Mutations in a minibinder against a head-tail adaptor protein

The target is the head-tail adaptor protein from Hyphomicrobiales.

Target sequence: MSALPLDPGQLTHRLALEAPNDESDGQGGSLGGWVQAGEVWARIEPIASPSFTDMAGGERAVVTHRILLRHRHGIGAGQRFREGERLFRIRLVRDPDETRRMLSCLCEEEAQ

Starting binder: SNEEIKKLAKKVVKKYKKEHPGYSKEIILNIVYDKMRKELESKYGYKSNEELDEDADRVFEKYFEEIEKLLQ

The predicted pose of the binder on its target:
């Protein structure tokens, strides 16, 4: 169980929120790449050993970090956070105490 | 004012739906939130990021149903 609630002063990382660009390229495919959809203040917590979590659709994903931020709409699996060269794919999003105050995002950091 | 913030939100939704019809609802929601937050920050004094975030959340939730309807 993650520690809750967070002190707002612990949200010290400024992360870009990015989502896949699924816009058409006019040739039956998509433009691809990622679109920055905003920024968040967050806390980044490494998970001491990589673990697995279940995703929608029954697949399992590797998790390396838990990223904590204020609750907001429109953040979900398939998006990613960026801090400079570091990329954190969002694998599962939870409201850890179901009070709509915080989001706990289980993330996989992309290897360099 | 709240009316100006609501007008900004609607304008942003219309712009992005027109210019980027392939963006998901989630992308546009986050862009709207980010622009509303910036507008609040420019109009009012806040003691901290936490105070601004609380107010931005409150205002965004107030207009969420209207924003969501425009995204459909």
């Amino acid at each position: 169980m993650s520690a809750l609630p967070l002190d707002p002063g612990q949200l010290t990382h400024r992360l870009a929120l990015e989502a896949p660009n699924d816009e058409s390229d006019g040739q039956g495919g998509s433009l691809g790449g990622w679109v920055q959809a905003g920024e968040v203040w967050a806390r980044i917590e490494p998970i001491a050993s990589p673990s697995f979590t279940d995703m929608a659709g029954g697949e399992r994903a590797v998790v390396t970090h838990r990223i904590l931020l204020r609750h907001r709409h429109g953040i979900g699996a398939g998006q990613r956070f960026r801090e400079g060269e570091r990329l954190f794919r969002i694998r599962l999003v939870r409201d850890p105490d179901e009070t709509r105050r915080m989001l706990s995002c289980l993330c996989e950091e992309e290897a360099q | 004012s709240n009316e100006e913030i609501k007008k900004l939100a609607k304008k942003v939704v219309k712009k992005y739906k027109k210019e980027h019809p392939g963006y998901s609802k989630e992308i546009i929601l986050n862009i709207v939130y980010d622009k509303m937050r910036k507008e609040l920050e420019s109009k009012y004094g806040y003691k901290s990021n936490e105070e601004l975030d609380e107010d931005a959340d409150r205002v965004f939730e107030k207009y969420f149903e209207e924003i969501e309807k425009l995204l459909q």

All structures and binding outcomes here are computer predictions, not measurements.

Is the N30G variant expected to keep, gain or lose binding? It is likely to lose binding. Asn30, on the binder's second helix, rests against target Leu17 and Ala37 and hydrogen bonds to Arg72 and the Gly74 backbone. Glycine manages only a backbone bond to Arg72. The missing side chain probably explains the loss, though glycine can also loosen a helix. The starting design remains the template, the best design so far, on which each new variant is built.

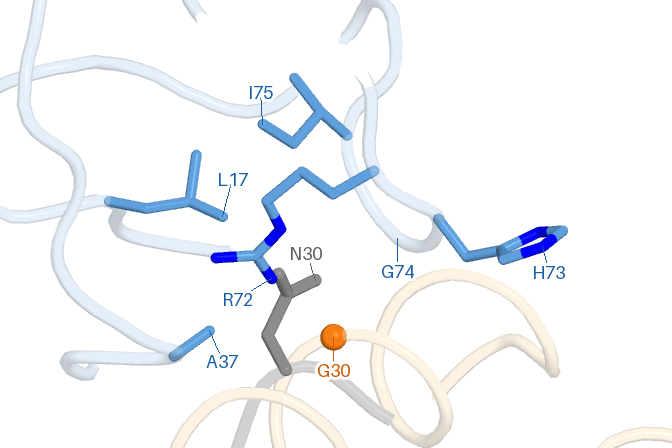
N30G, with the old side chain gray, the new residue orange, and target residues including Leu17, Ala37, Arg72 and Gly74 blue. The close-ups each come from a single predicted structure, whose polar contacts are dashed; the text goes by what most predictions agree on, which may be fewer bonds.

Is the binder improved by E50N/D53E/E54K? It appears so in the prediction. These third-helix positions keep their target neighbors: Asn50 meets Pro8, Glu53 meets Arg70, and Lys54 only grazes Arg70. Elsewhere, binder Asp34 and Arg37 gain hydrogen bonds to the target's Glu39 backbone, while Arg37 trades one like-charged target neighbor, Arg14, for another, Arg72. The new bonds may help, but no single mutation can take the credit. All three enter the template.

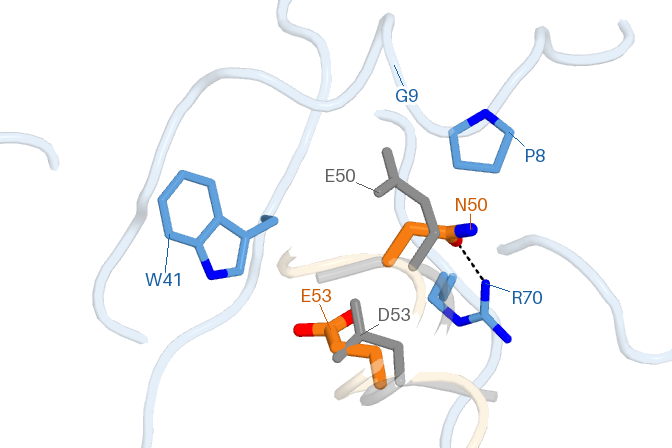
E50N and D53E beside target Pro8, Gly9, Trp41 and Arg70.

What happens to binding if we go with K54I/E61N/F64Y? It is predicted to weaken. Binder Glu61 hydrogen bonds to target His73, which the shorter asparagine hardly reaches, and the backbone bond between binder Ile31 and target Ala37 also goes. Positions 54 and 64 keep much the same contacts. The lost bonds are a plausible cause, and the template stands.

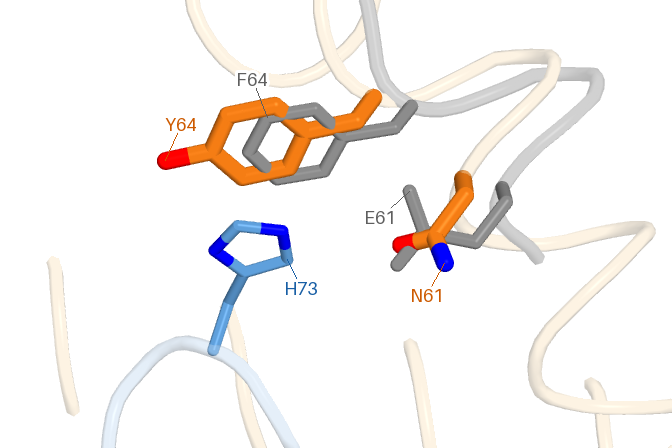
F64Y and E61N beside target His73.

Plainly put, does H20K/R37Y/N49R help or harm? It harms predicted binding. Binder Lys20 loses the histidine's hydrogen bond and close fit to target Glu23. Tyr37 gives up the bond to target Glu39 and only brushes Arg14 and Trp41. Arg49 exchanges a bond to target Trp41 for bonds to the Pro8 and Leu11 backbones. Even with a new salt bridge from binder Glu53 to target Arg70, the losses seem to dominate, and the variant is dropped.

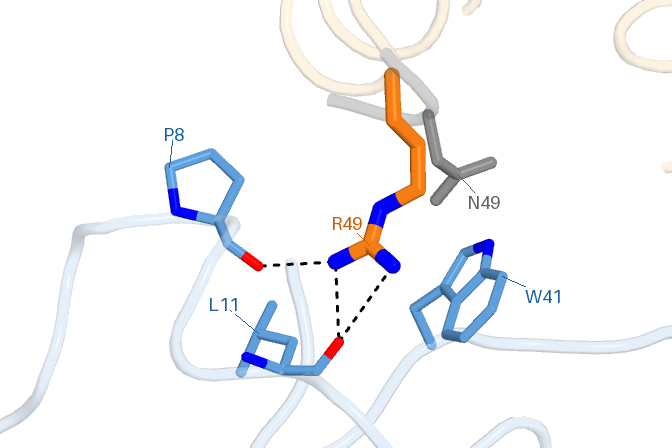
N49R among target Pro8, Leu11 and Trp41.

Would R37N compromise the binder's hold? That is unlikely; the modelled hold stays about the same. Asn37 has no lasting target contact, so both the bond to target Glu39 and the repulsion from Arg72 disappear. Binder Glu53 gains a salt bridge to target Arg14, while binder Ile31 and Asn49 lose hydrogen bonds. These changes may roughly cancel. The template keeps Arg37.

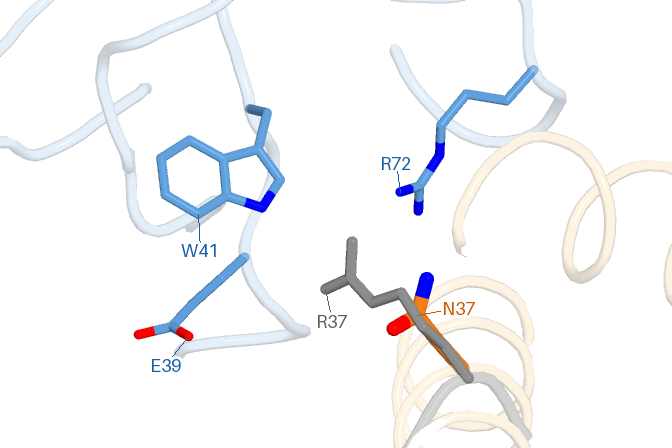
R37N near target Glu39, Trp41 and Arg72.

Does the H20Q/N30S/I31V variant bind more tightly or more loosely than the template? Far more loosely, by prediction. In the template, His20 bonds to target Glu23, Asn30 to the Gly74 backbone, and Ile31 to the Ala37 backbone. Shortening two adjacent side chains that lie against Ala37 may spoil the fit, but the variant cannot be placed reliably, so its contacts are unknown. None of it is kept.

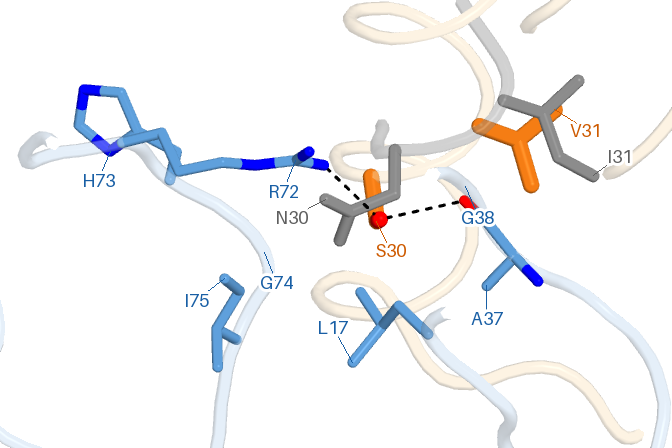
N30S and I31V with target residues including Leu17, Ala37, Gly38 and Gly74.

Should we expect F60V to keep, gain or lose binding? It is expected to gain. Binder Phe60 leans on target His73, whereas valine makes no stable target contact. Yet the second helix packs more extensively: binder Leu29 now meets target His73, Ile27 meets Val35, and Asn30 settles against Gly74, although the bonds to the target's Glu39 backbone are lost. Removing a bulky ring may let that helix seat better. Val60 joins the template.

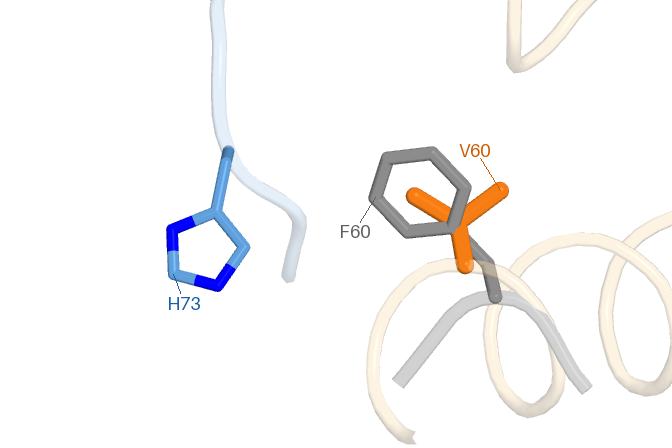
F60V beside target His73.

Does F64E improve the binder? It appears not; predicted binding worsens greatly. The binder's Phe64 ring lies against target His73, which glutamate scarcely touches, and binder Tyr33 loses its bond to the His73 backbone. New hydrogen bonds to target Glu39 and Arg70 do not make up for it. A flexible, charged side chain seems a poor substitute for a flat ring here, and Phe64 stays.

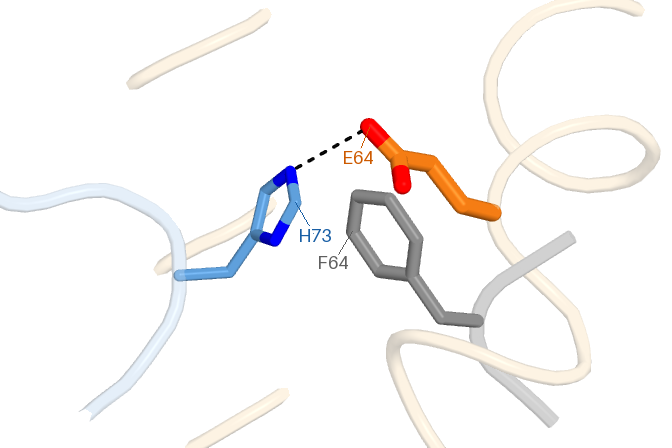
F64E beside target His73.

What becomes of binding with Y16E/E26N/F64Y? It gets weaker in the model. Binder position 16 has no settled target contact either way, Asn26 fits against target Gly74 more closely than glutamate does, and Tyr64 still meets target His73. The contacts do not explain the decline. The template is unchanged.

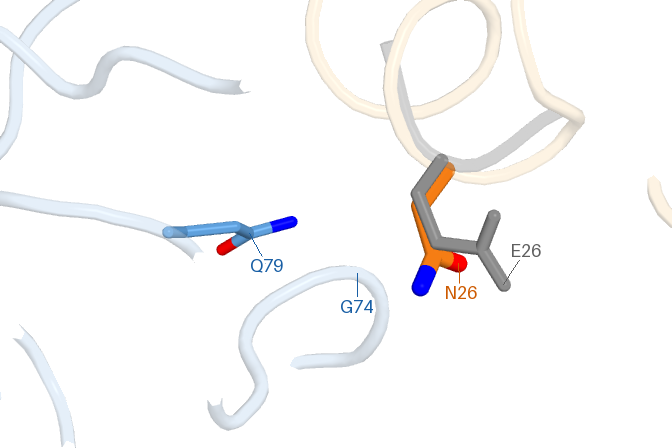
E26N near target Gly74 and Gln79.

Does F64K help or harm? It harms predicted binding severely. Lysine gives up nearly all of the ring's contact with target His73, and binder Leu29 and Tyr33 lose their contacts with that residue too. Since both charges fare badly at position 64, the missing ring is a likelier cause than the sign of the charge. The lysine is discarded.

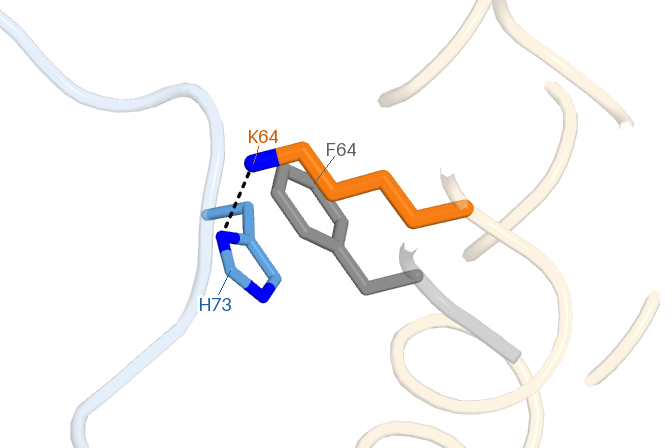
F64K beside target His73.

Would F64S be likely to compromise the hold on the target? Yes, the computed hold is far weaker. Serine is too short to stay in touch with target His73, and binder Tyr33 again loses its bond to that backbone. A small neutral residue thus suffers too, which supports a need for ring packing. The template retains Phe64.

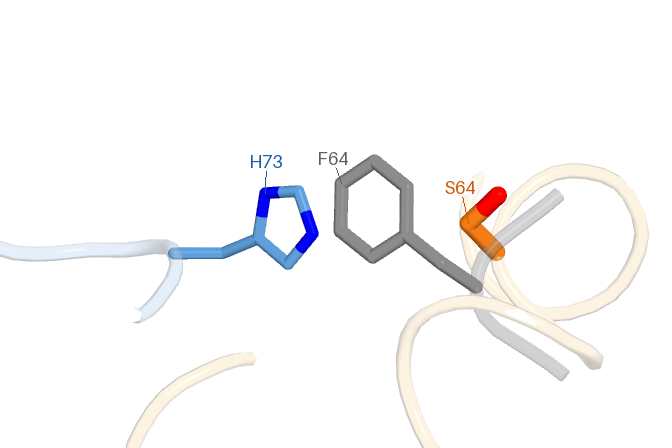
F64S beside target His73.

Compared with the template, is I5L/H20F/N30D/N50E a tighter or a looser binder? Much looser, the prediction says, and with no dependable pose. Binder Ile5 has no regular target contact, but His20, Asn30 and Asn50 hydrogen bond to target Glu23, Gly74 and Pro8, respectively. Phenylalanine, aspartate and glutamate side chains cannot normally donate hydrogen bonds, which may be the trouble, though we cannot apportion blame. The variant is set aside.

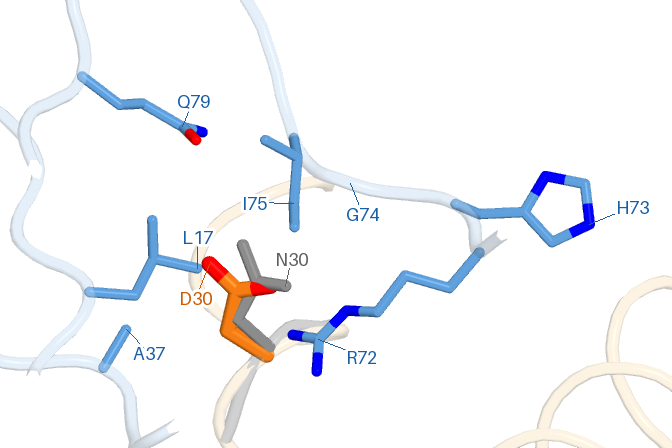
N30D, overlaid on the template's pose, with target residues including Leu17, Ala37, Arg72 and Gly74.

Is Y23Q/Y33E/N49K/E53R expected to keep, gain or lose binding? It is likely to lose a great deal. In the template, Tyr23 covers target Glu23 and Val35, Tyr33 lies along target Arg72, and Asn49 and Glu53 both meet target Trp41. The variant removes two rings and adds positive charges near an arginine-rich surface. Either could hurt, but without a trustworthy pose this remains conjecture. We keep the template.

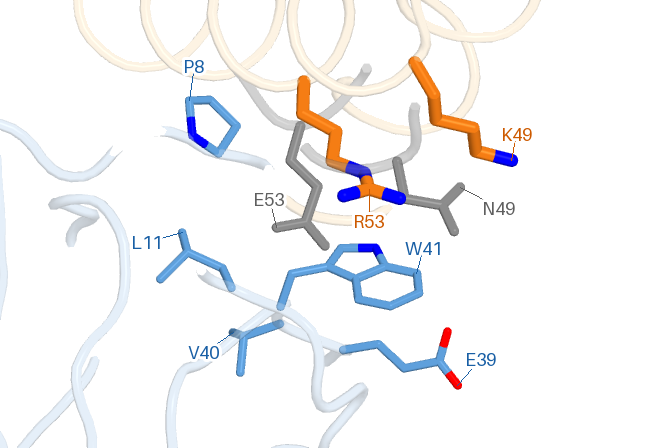
E53R and N49K with target Pro8, Leu11, Glu39, Val40 and Trp41.

Is the binder improved by Y33H/R37F/D57S/F64Y? It appears so; predicted binding strengthens. Binder Phe37 exchanges the arginine's salt bridge to target Glu39 for packing against Arg14 and Trp41, whose flat groups suit an aromatic neighbor. Ser57 bonds to the target's His71 backbone, where aspartate only skims the loop. His33 stays against target Arg72 but loses the His73 backbone bond, and Tyr64 keeps a ring on His73. Binder Asp34 and Asn49 also gain bonds to the target's backbone. The gain belongs to the group, especially as F64Y also occurs in two weaker variants, and all four mutations enter the template.

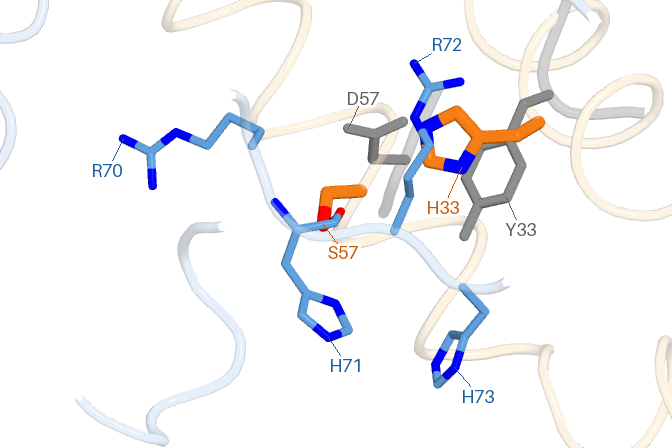
Y33H and D57S along target Arg70, His71, Arg72 and His73.

What happens to binding if we choose H20Y? It is predicted to get much weaker. Binder His20 both touches and hydrogen bonds to target Glu23, while tyrosine does neither steadily, and nearby binder Tyr23 loses its contact with Glu23 too. A ring alone is apparently not enough in this loop; histidine's size and the placement of its nitrogens probably matter. His20 stays.

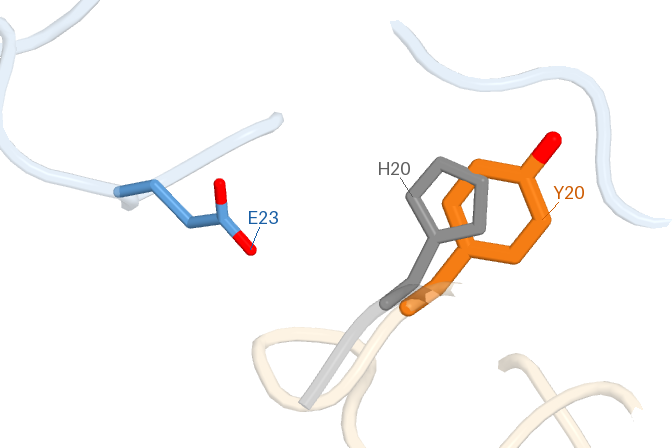
H20Y beside target Glu23.

In plain terms, does N30D/H33Y/E53L/Y64K help or harm? It does great harm to predicted binding, and no reliable pose emerges. The template's Glu53 bonds to the target's Trp41 backbone and forms a salt bridge with Arg72, neither of which a leucine side chain can do. Asp30 lacks the amide that bonds to target Gly74, and Lys64 removes the ring from His73, while Tyr33 restores an earlier residue. Several losses may add up, and the variant is not kept.

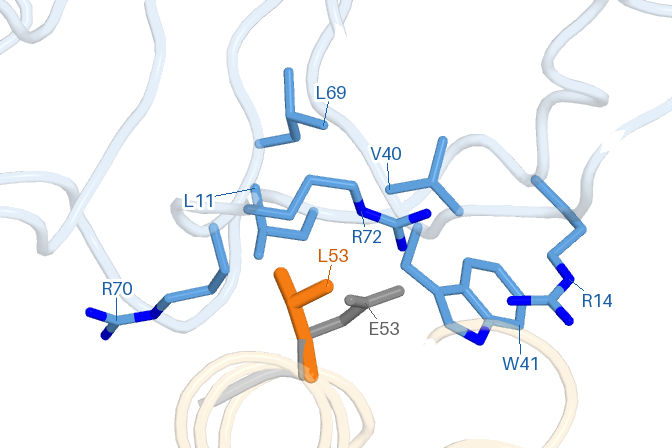
E53L, overlaid on the template's pose, with target residues including Arg14, Trp41, Arg70 and Arg72.

The best design overall carries Y33H/R37F/E50N/D53E/E54K/D57S/F60V/F64Y. It is predicted to bind far better than the start, with a confidently modelled interface.

Final binder: SNEEIKKLAKKVVKKYKKEHPGYSKEIILNIVHDKMFKELESKYGYKSNNELEKDASRVVEKYYEEIEKLLQ

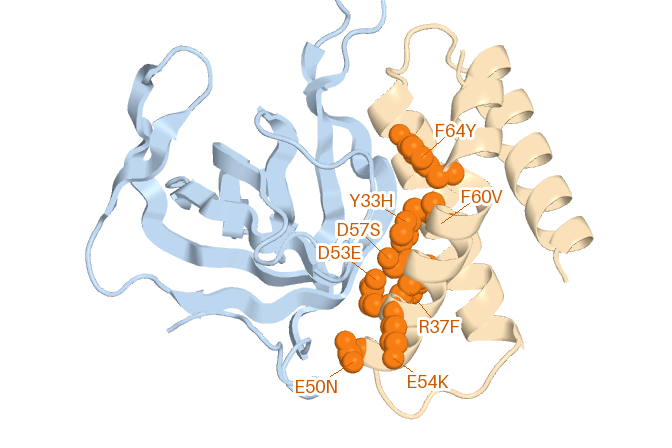
The final complex, with the target pale blue, the binder pale orange, and side chains that differ from the start as orange spheres.

What, then, does this target want from a binder? Single mutations give the clearest evidence. The predictions favor histidine at binder position 20 to bond with target Glu23, asparagine at 30 to fit against Leu17 and Ala37 and bond to Gly74, and an aromatic ring at 64 against His73. At position 60 they prefer valine to the bulkier phenylalanine.

Support for the rest comes from combined mutations and is less certain. The favored design puts a ring at 33 against target Arg72 and another at 37 against Arg14 and Trp41. Its third helix offers polar side chains: Asn49 to target Leu11 and Trp41, Asn50 to Arg70, Glu53 to Trp41 and Arg72, Ser57 to His71, and Glu61 to His73 and Arg100. The predictions argue against small or charged residues at 64, tyrosine at 20, glycine at 30, and combinations that strip several hydrogen-bonding side chains from the interface at once.